# Designing a minibinder against a DUF1801 protein

A surface that mixes grease with charge asks two things of a binder: cover the nonpolar side chains, and give the polar groups partners that make up for the water they lose. This site, on a DUF1801 domain-containing protein from the Terrabacteria group, has an aromatic and aliphatic patch bordered by acids, arginines and exposed backbone.

Target sequence: MLATDAFPATFARLRAVLAPLAPSLLVTTDGPDRFSLDAPSSSLYPDGLFCGEARVGKRYVSYHLMPVYVFPDLLDAMSPALARRMQGKSCFNFLGIDDSAVAELEALTAVGLARYRAEGLVG

Starting binder, 64 residues: LEEVIKRILDKYEIDPSEEPQVTKLVRTAYLIFSGLDGPGAFTEKEMEEFVRQDLAPPYRKDNQ

Structure prediction before any mutation:
Amino acid sequence: MLATDAFPATFARLRAVLAPLAPSLLVTTDGPDRFSLDAPSSSLYPDGLFCGEARVGKRYVSYHLMPVYVFPDLLDAMSPALARRMQGKSCFNFLGIDDSAVAELEALTAVGLARYRAEGLVG
Amino acid sequence: LEEVIKRILDKYEIDPSEEPQVTKLVRTAYLIFSGLDGPGAFTEKEMEEFVRQDLAPPYRKDNQ
């Protein structure tokens, strides 16, 4: 079995982390291999600011979460297992994903968006 | 700004027409840090580091 055989299931799980936020954000891409959210446009940011994205690539399924790049203190409680999935300071790369990683990403995504709102980055 | 972003993406083999969100990611970092910390807070050097470390591995052409 090739690792890429798991990618559709991994993507579906990562999309499900972002999807509950869609009613309050702008869905900029919604397809079988990409799901992307921006903050809505505002007077300070008329084109909107990137928030997060799940994306199927050739080698990984990637989860980008912009708030943790801007506010790295949000990662202080991150488990070692999730930390091993990080690429740089804003991206997490997966072949497969388990319930624990999904739960951590749900929590990070929620506090990340809350921090965006507190700092005036979401309209 | 757009020309600087394009030059850096080309250096790291990221095609912005195939990966349109990558330009948005770099612009987002630029705008947020400029707003929070003032003009010039997100330098071209930091922009290149962001592209190299965070964006090139998942989004470069051979991962598309």

The binder's second helix lies across the target's Leu49, Phe50, Met66 and Val70, while its third reaches the target loop from Gln87 to Ser90. Every structure and binding effect here is computed, with nothing measured in the lab. A script picks the mutations, and each variant is built on and compared with the running best, initially the starting binder.

## 1. K24E

Binder Lys24 forms a salt bridge with target Asp38, hydrogen-bonds to the backbone of Asp47 and Gly48, and rests against Leu49. Once K24E is introduced, the design is predicted to become a much weaker binder.

Glu24 finds no lasting partner, and the binder shifts position. An acid and backbone carbonyls suit an ammonium group, so a carboxylate is probably repelled.

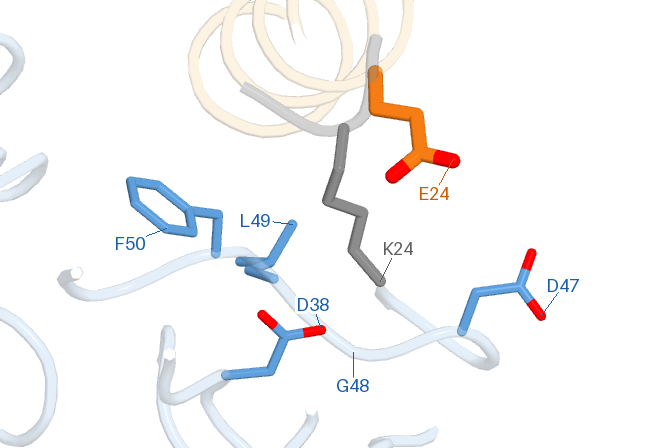
K24E near target Asp38, Asp47 and Gly48, with the old side chain gray, the new one orange and target residues blue. The close-ups each come from a single predicted structure, whose polar contacts are dashed; a bond that most other predictions lack is treated as absent in the text.

## 2. Q21K + L25P + R27K

Binder Gln21 hydrogen-bonds to target Thr28 and Ser36, Leu25 touches target Phe50 and His64, and Arg27 has no regular partner. The predicted effect on affinity is strongly detrimental.

The complex cannot be modelled reliably, so there are no new contacts to read and no way to single out a culprit.

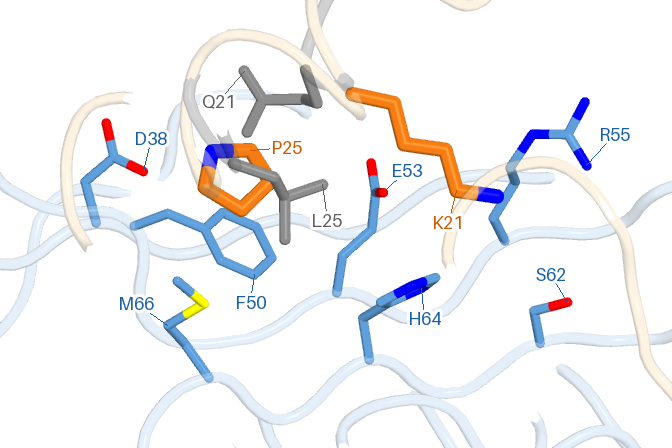
Q21K and L25P overlaid on the earlier pose, near target Phe50, Glu53 and His64.

## 3. E19L

Binder Glu19 forms salt bridges with target Arg34 and Arg55. Following E19L, the modelled complex is less stable.

Leu19 makes no persistent contact. Binder Glu18 picks up target Arg55, but Lys24 loses its backbone hydrogen bonds. The arginine pair seems to want acidic partners, and is only partly compensated here.

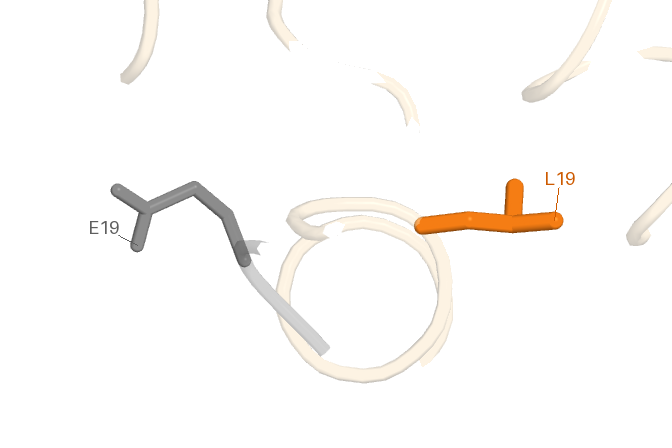
E19L, with the old binder overlaid on the new pose and no target residue near enough to draw.

## 4. K61D

Lys61, in the binder's tail, has no consistent contact with the target. The K61D variant is expected to keep its affinity.

Asp61 forms a salt bridge with target Lys58, while binder Asn63 loses its hydrogen bonds to that residue's backbone. Gain and loss may cancel, so the mutation is left behind.

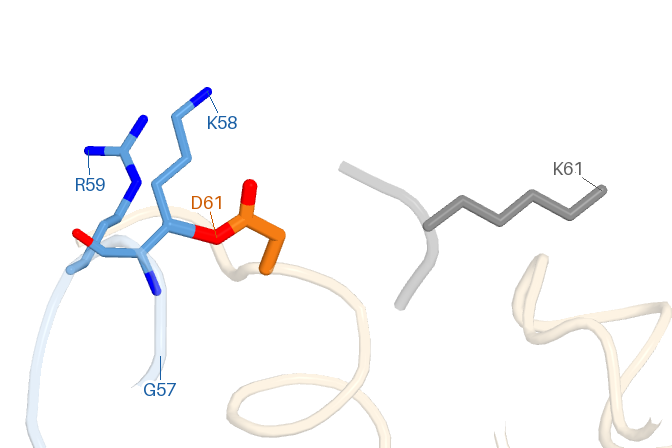
K61D beside target Lys58 and Arg59, with the old binder overlaid on the new pose.

## 5. F42I

Phe42, in a binder loop, lies against target Tyr69. Once F42I is introduced, the design is predicted to bind more weakly.

Ile42 only grazes the tyrosine. A shorter, branched side chain probably cannot replace the reach and flat face of a ring.

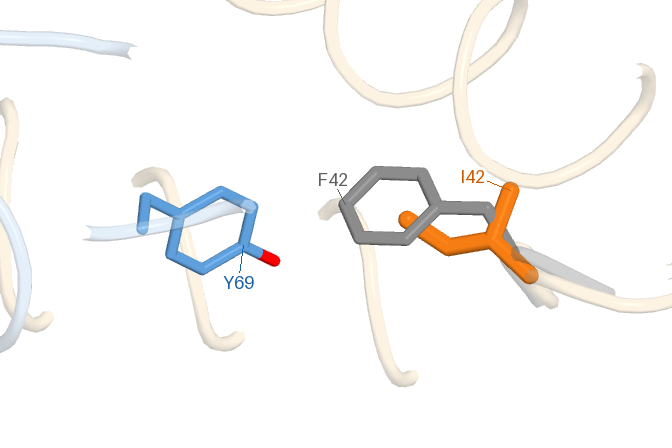
F42I beside target Tyr69.

## 6. G35R + Q53D + P58I

Binder Gly35 has no regular partner, and Gln53 bonds through its backbone to target Gln87. Binder Pro58 touches target Cys91 and makes a backbone hydrogen bond to Arg55. No net effect on affinity is expected.

Arg35 bonds to the backbone of target Glu119, Asp53 keeps the Gln87 bond, and Ile58 meets target Ser62, Gln87 and Cys91. Binder Lys24, however, loses its bond to target Gly48. Opposing effects could be hidden here, and the running best is unchanged.

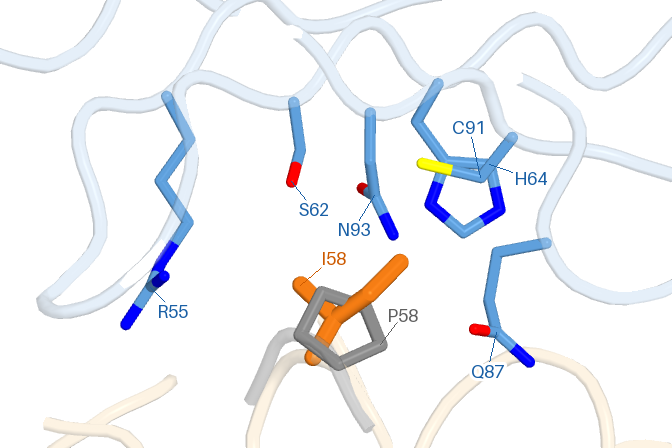
P58I near target Arg55, Ser62, Gln87 and Cys91.

## 7. Q21Y + K24S + F42W

This variant alters binder Gln21, bonded to target Thr28 and Ser36; Lys24, paired with target Asp38; and Phe42, against target Tyr69. Following these mutations, the complex is predicted to be less stable.

Tyr21 leans on target Arg34, Trp42 touches and hydrogen-bonds to target Tyr69, and Ser24 engages nothing. Losing the lysine is a plausible cause, given variant 1, but it is not isolated here.

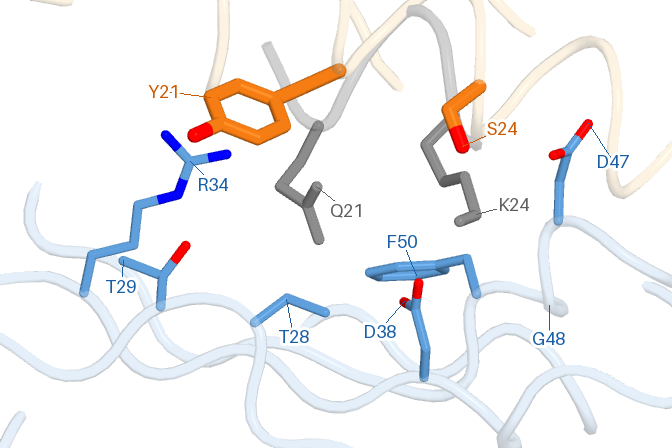
Q21Y and K24S near target Thr28, Arg34, Asp38 and Asp47.

## 8. Q21N + A29L + Q53Y

Binder Gln21 bonds to target Thr28 and Ser36, Ala29 brushes target Met66 and Tyr69, and Gln53 offers its backbone to target Gln87. This variant is predicted to lose a great deal of affinity.

No trustworthy binding arrangement emerges. Leucine might crowd the space alanine occupies, though any of the three mutations could be responsible.

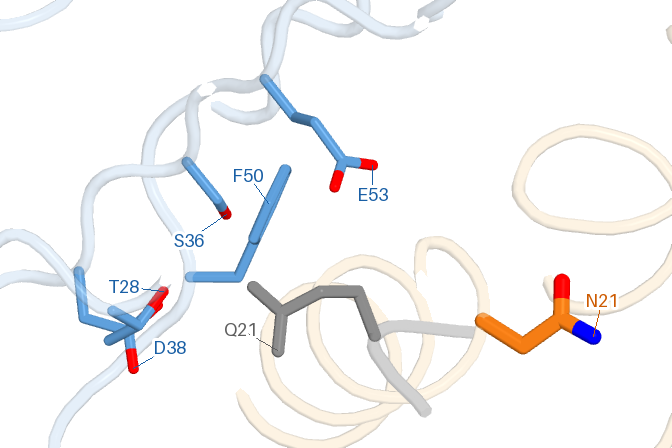
Q21N overlaid on the earlier pose, near target Thr28, Ser36 and Glu53.

## 9. D62Q

Binder Asp62 forms a salt bridge with target Arg59. Once D62Q is introduced, the design becomes a weaker binder in the prediction.

Gln62 settles against target Lys58, and binder Asn63 loses a backbone bond to that lysine. A neutral amide likely holds this basic loop less well than a carboxylate.

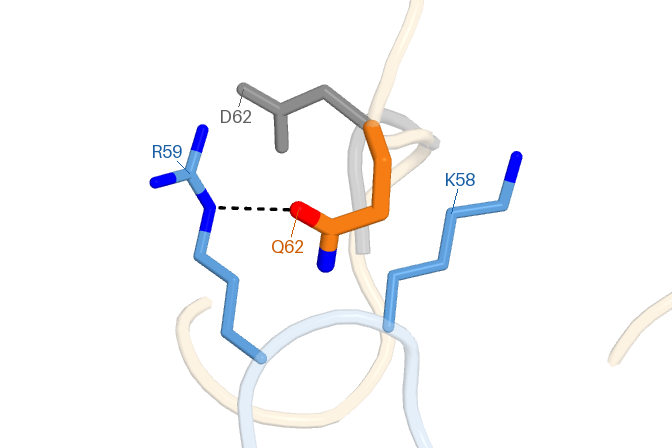
D62Q beside target Lys58 and Arg59.

## 10. K61R

Binder Lys61 still has no dependable partner on the target. No effect on affinity is expected from K61R.

Arg61 also stays unengaged, and the mutation is not kept. With lysine, aspartate and arginine faring alike, this position appears indifferent to charge.

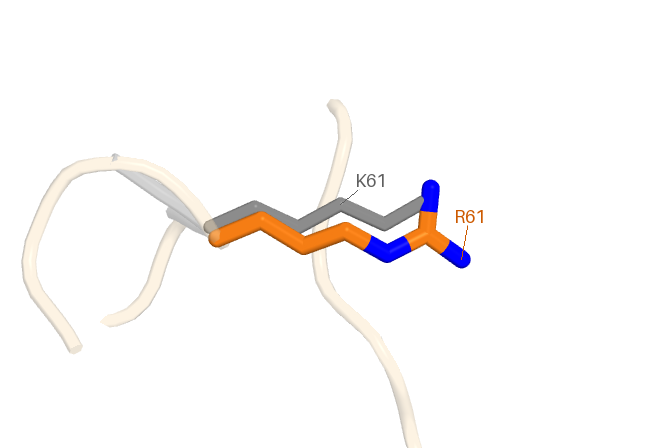
K61R, with no target residue within drawing range.

## 11. L25P

Binder Leu25 sits against target Phe50 and His64. Following L25P, the complex is predicted to be more stable, and this variant becomes the running best.

Pro25 touches the same residues. Nearby, binder Glu19 gives up its salt bridges, and Glu18 now pairs with the target arginines. Proline usually disrupts helices, and the contacts do not clearly explain the gain. Its compact ring may seat this stretch differently.

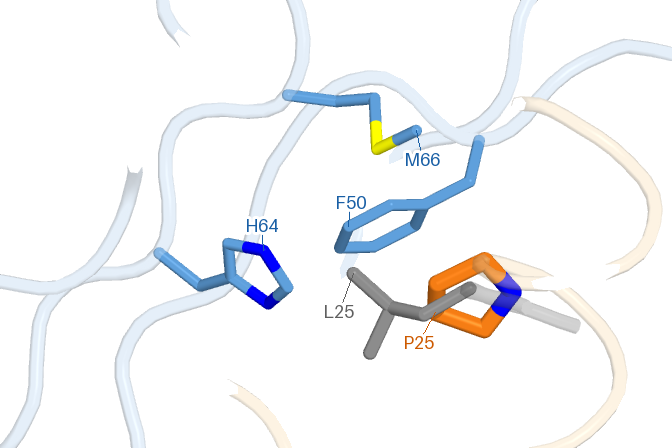
L25P near target Phe50, His64 and Met66.

## 12. P25E

Binder Pro25 now occupies the spot against target Phe50 and His64. The P25E variant is predicted to lose affinity.

Glu25 hydrogen-bonds to target His64 and touches Phe50 and Met66, but also comes close to target Glu53. Repulsion and the cost of burying a charge probably outweigh the new bond.

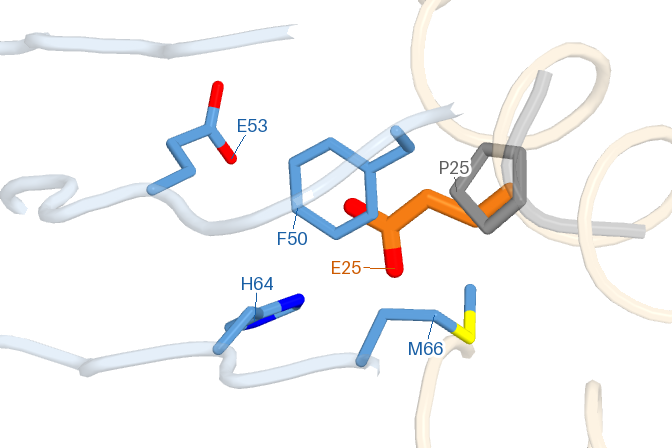
P25E among target Phe50, Glu53, His64 and Met66.

## 13. Q21K + G35R + P58I

In the running best, binder Gln21 rests on target Arg34, Gly35 is unengaged, and Pro58 bonds through its backbone to target Arg55. Once these mutations are introduced, the design is predicted to bind more tightly, and all three join Pro25 in the running best.

Lys21 forms a salt bridge with target Glu53 and a hydrogen bond to Thr29. Arg35 bonds to target Tyr45 and the Gly120 backbone, while Ile58 lies against target Arg55 and Ser62. Each could contribute. All three appeared in variants 2 or 6 without a gain, which suggests that context matters.

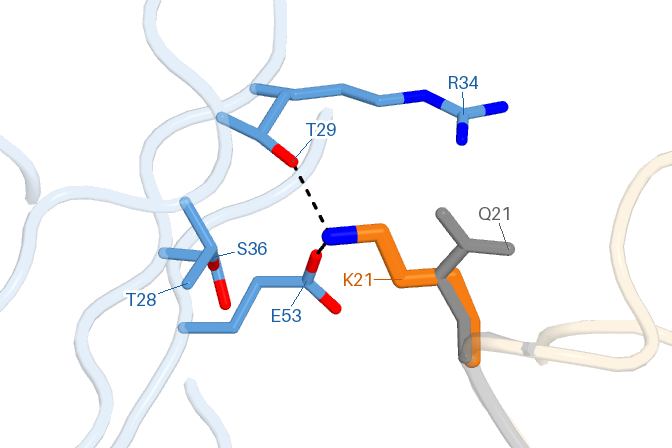
Q21K near target Thr29, Arg34 and Glu53.

## 14. F42L + E46R + Y59D

Binder Phe42 contacts target Tyr69, which Glu46 only skims. Binder Tyr59 hydrogen-bonds to target Glu53 and lies along Arg55. The computed effect on affinity is severely detrimental.

Leu42 and Arg46 hardly reach the tyrosine. Asp59 gains a salt bridge with target Arg55 but drops the Glu53 bond. Removing two aromatic rings may cost more than the bridge returns, though their shares are unknown.

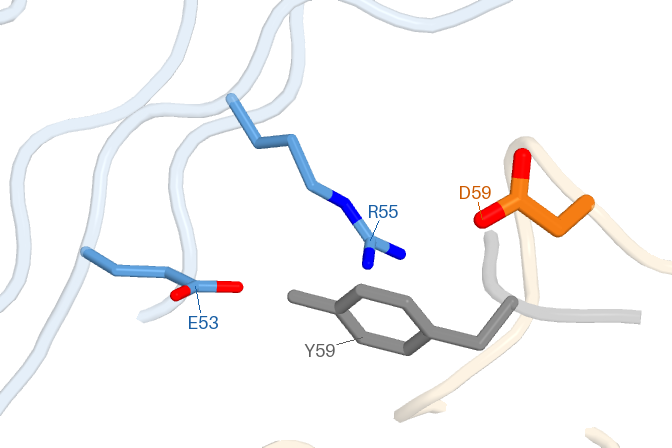
Y59D beside target Glu53 and Arg55.

## 15. E18D + E46Y + F50H

Binder Glu18 pairs with target Arg34 and Arg55, and Glu46 is at the fringe of target Tyr69. The binder's Phe50 covers target Met66 and Tyr69. Following these mutations, the modelled complex is far less stable.

Asp18 holds only Arg55, Tyr46 finds no partner, and His50 hydrogen-bonds to Tyr69 but leaves Met66. Binder Lys21 also loses its salt bridge. Both the shorter acid and the more polar ring are reasonable suspects.

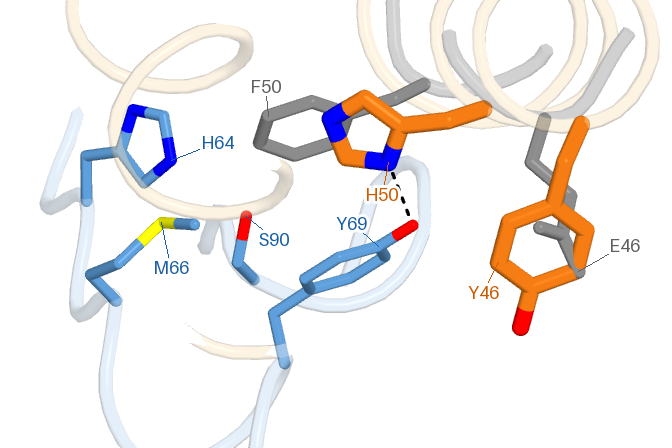
F50H and E46Y near target Met66 and Tyr69.

## 16. E46M

Binder Glu46 makes only glancing contact with target Tyr69. The E46M variant is expected to retain its affinity.

Met46 is just as peripheral, so its nonpolar side chain probably has little to bury. The running best keeps glutamate.

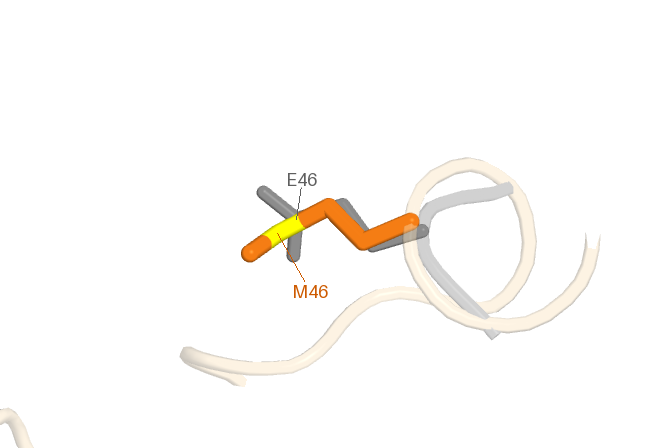
E46M, with no target residue close enough to show.

## 17. V4I

Val4, in the binder's first helix, has no sustained contact with the target. Once V4I is introduced, predicted binding is neither tighter nor weaker.

Ile4 also stays clear of the target, as suits a conservative swap outside the interface. Valine stays.

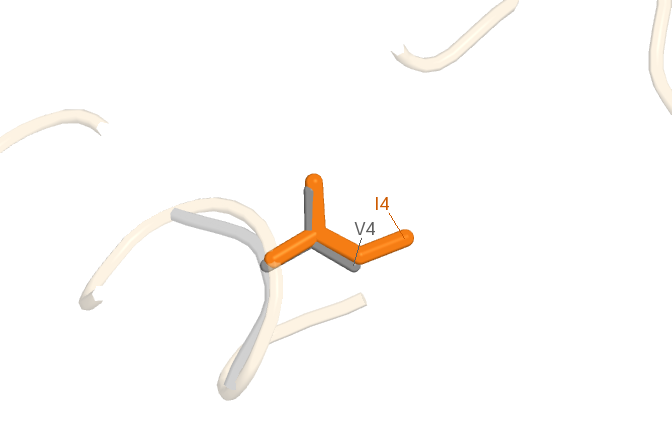
V4I, with no target residue nearby to draw.

## 18. R35G

Binder Arg35 hydrogen-bonds to target Tyr45 and the backbone of Gly120. The predicted effect of R35G on affinity is strongly detrimental.

Gly35 replaces neither bond, and the binder moves on the target. This reversal isolates one mutation from variant 13 and suggests that arginine anchors this end of the helix in the running best. Glycine's flexibility may add to the cost.

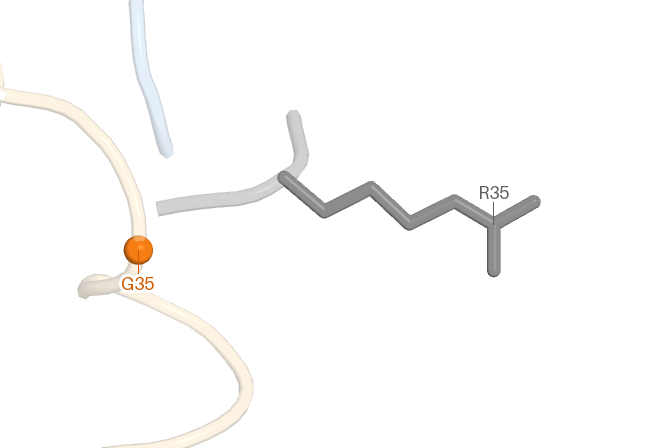
R35G, with the old binder overlaid on the new pose and no target residue in drawing range.

## 19. D54L

Binder Asp54 nestles against target Gly88 and hydrogen-bonds to the Lys89 and Ser90 backbone and the Ser90 side chain. Following D54L, the complex is predicted to be much less stable.

The binder can no longer be placed with confidence. Leucine's side chain accepts no hydrogen bonds, so it would likely leave the loop's donors unsatisfied.

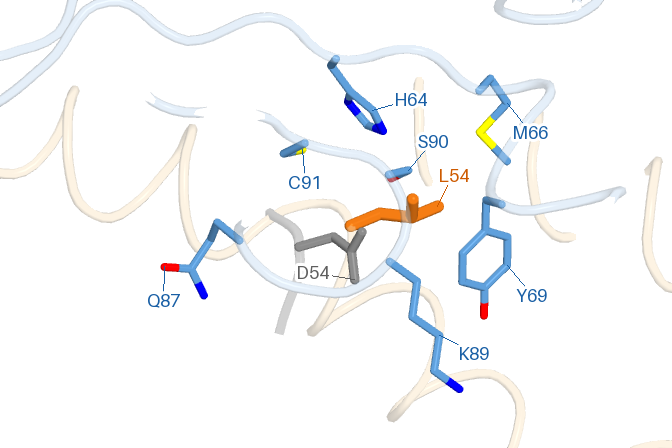
D54L overlaid on the earlier pose, near target Gln87, Lys89 and Ser90.

## What this target wants

The best design overall is variant 13, carrying Q21K + L25P + G35R + P58I. It is predicted to bind far better than the start, with a confidently modelled interface.

Final sequence: LEEVIKRILDKYEIDPSEEPKVTKPVRTAYLIFSRLDGPGAFTEKEMEEFVRQDLAPIYRKDNQ

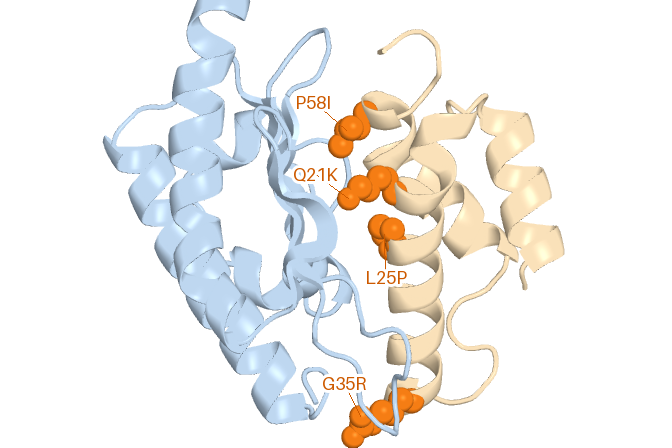
The final complex, with the target pale blue, the binder pale orange and side chains changed from the start as orange spheres.

The predictions favor a nonpolar center held by well-placed polar anchors. Binder Thr28, Leu31, Ile32, Phe33 and Leu36 cover the patch around target Leu49, Val70 and Phe71, although none was mutated. Proline is preferred to leucine or glutamate at binder position 25, and phenylalanine to isoleucine at 42.

The best-supported anchors are binder Lys24, facing target Asp38 and backbone carbonyls; Arg35, reaching target Tyr45 and Gly120; and Asp54, gripping the loop at target Ser90. The predictions also favor keeping acids at binder positions 18, 19 and 62, near target arginines, though only Glu18 is paired in the final model. Binder Lys21, Phe50, Ile58 and Tyr59 look well suited, but were changed only in combination.

The predictions argue against placing acids near target Asp38 or Glu53, stripping the anchors of their hydrogen-bonding groups, and shrinking the rings that face target Tyr69. Binder positions 4, 46 and 61 tolerate the single mutations tried, with no predicted gain.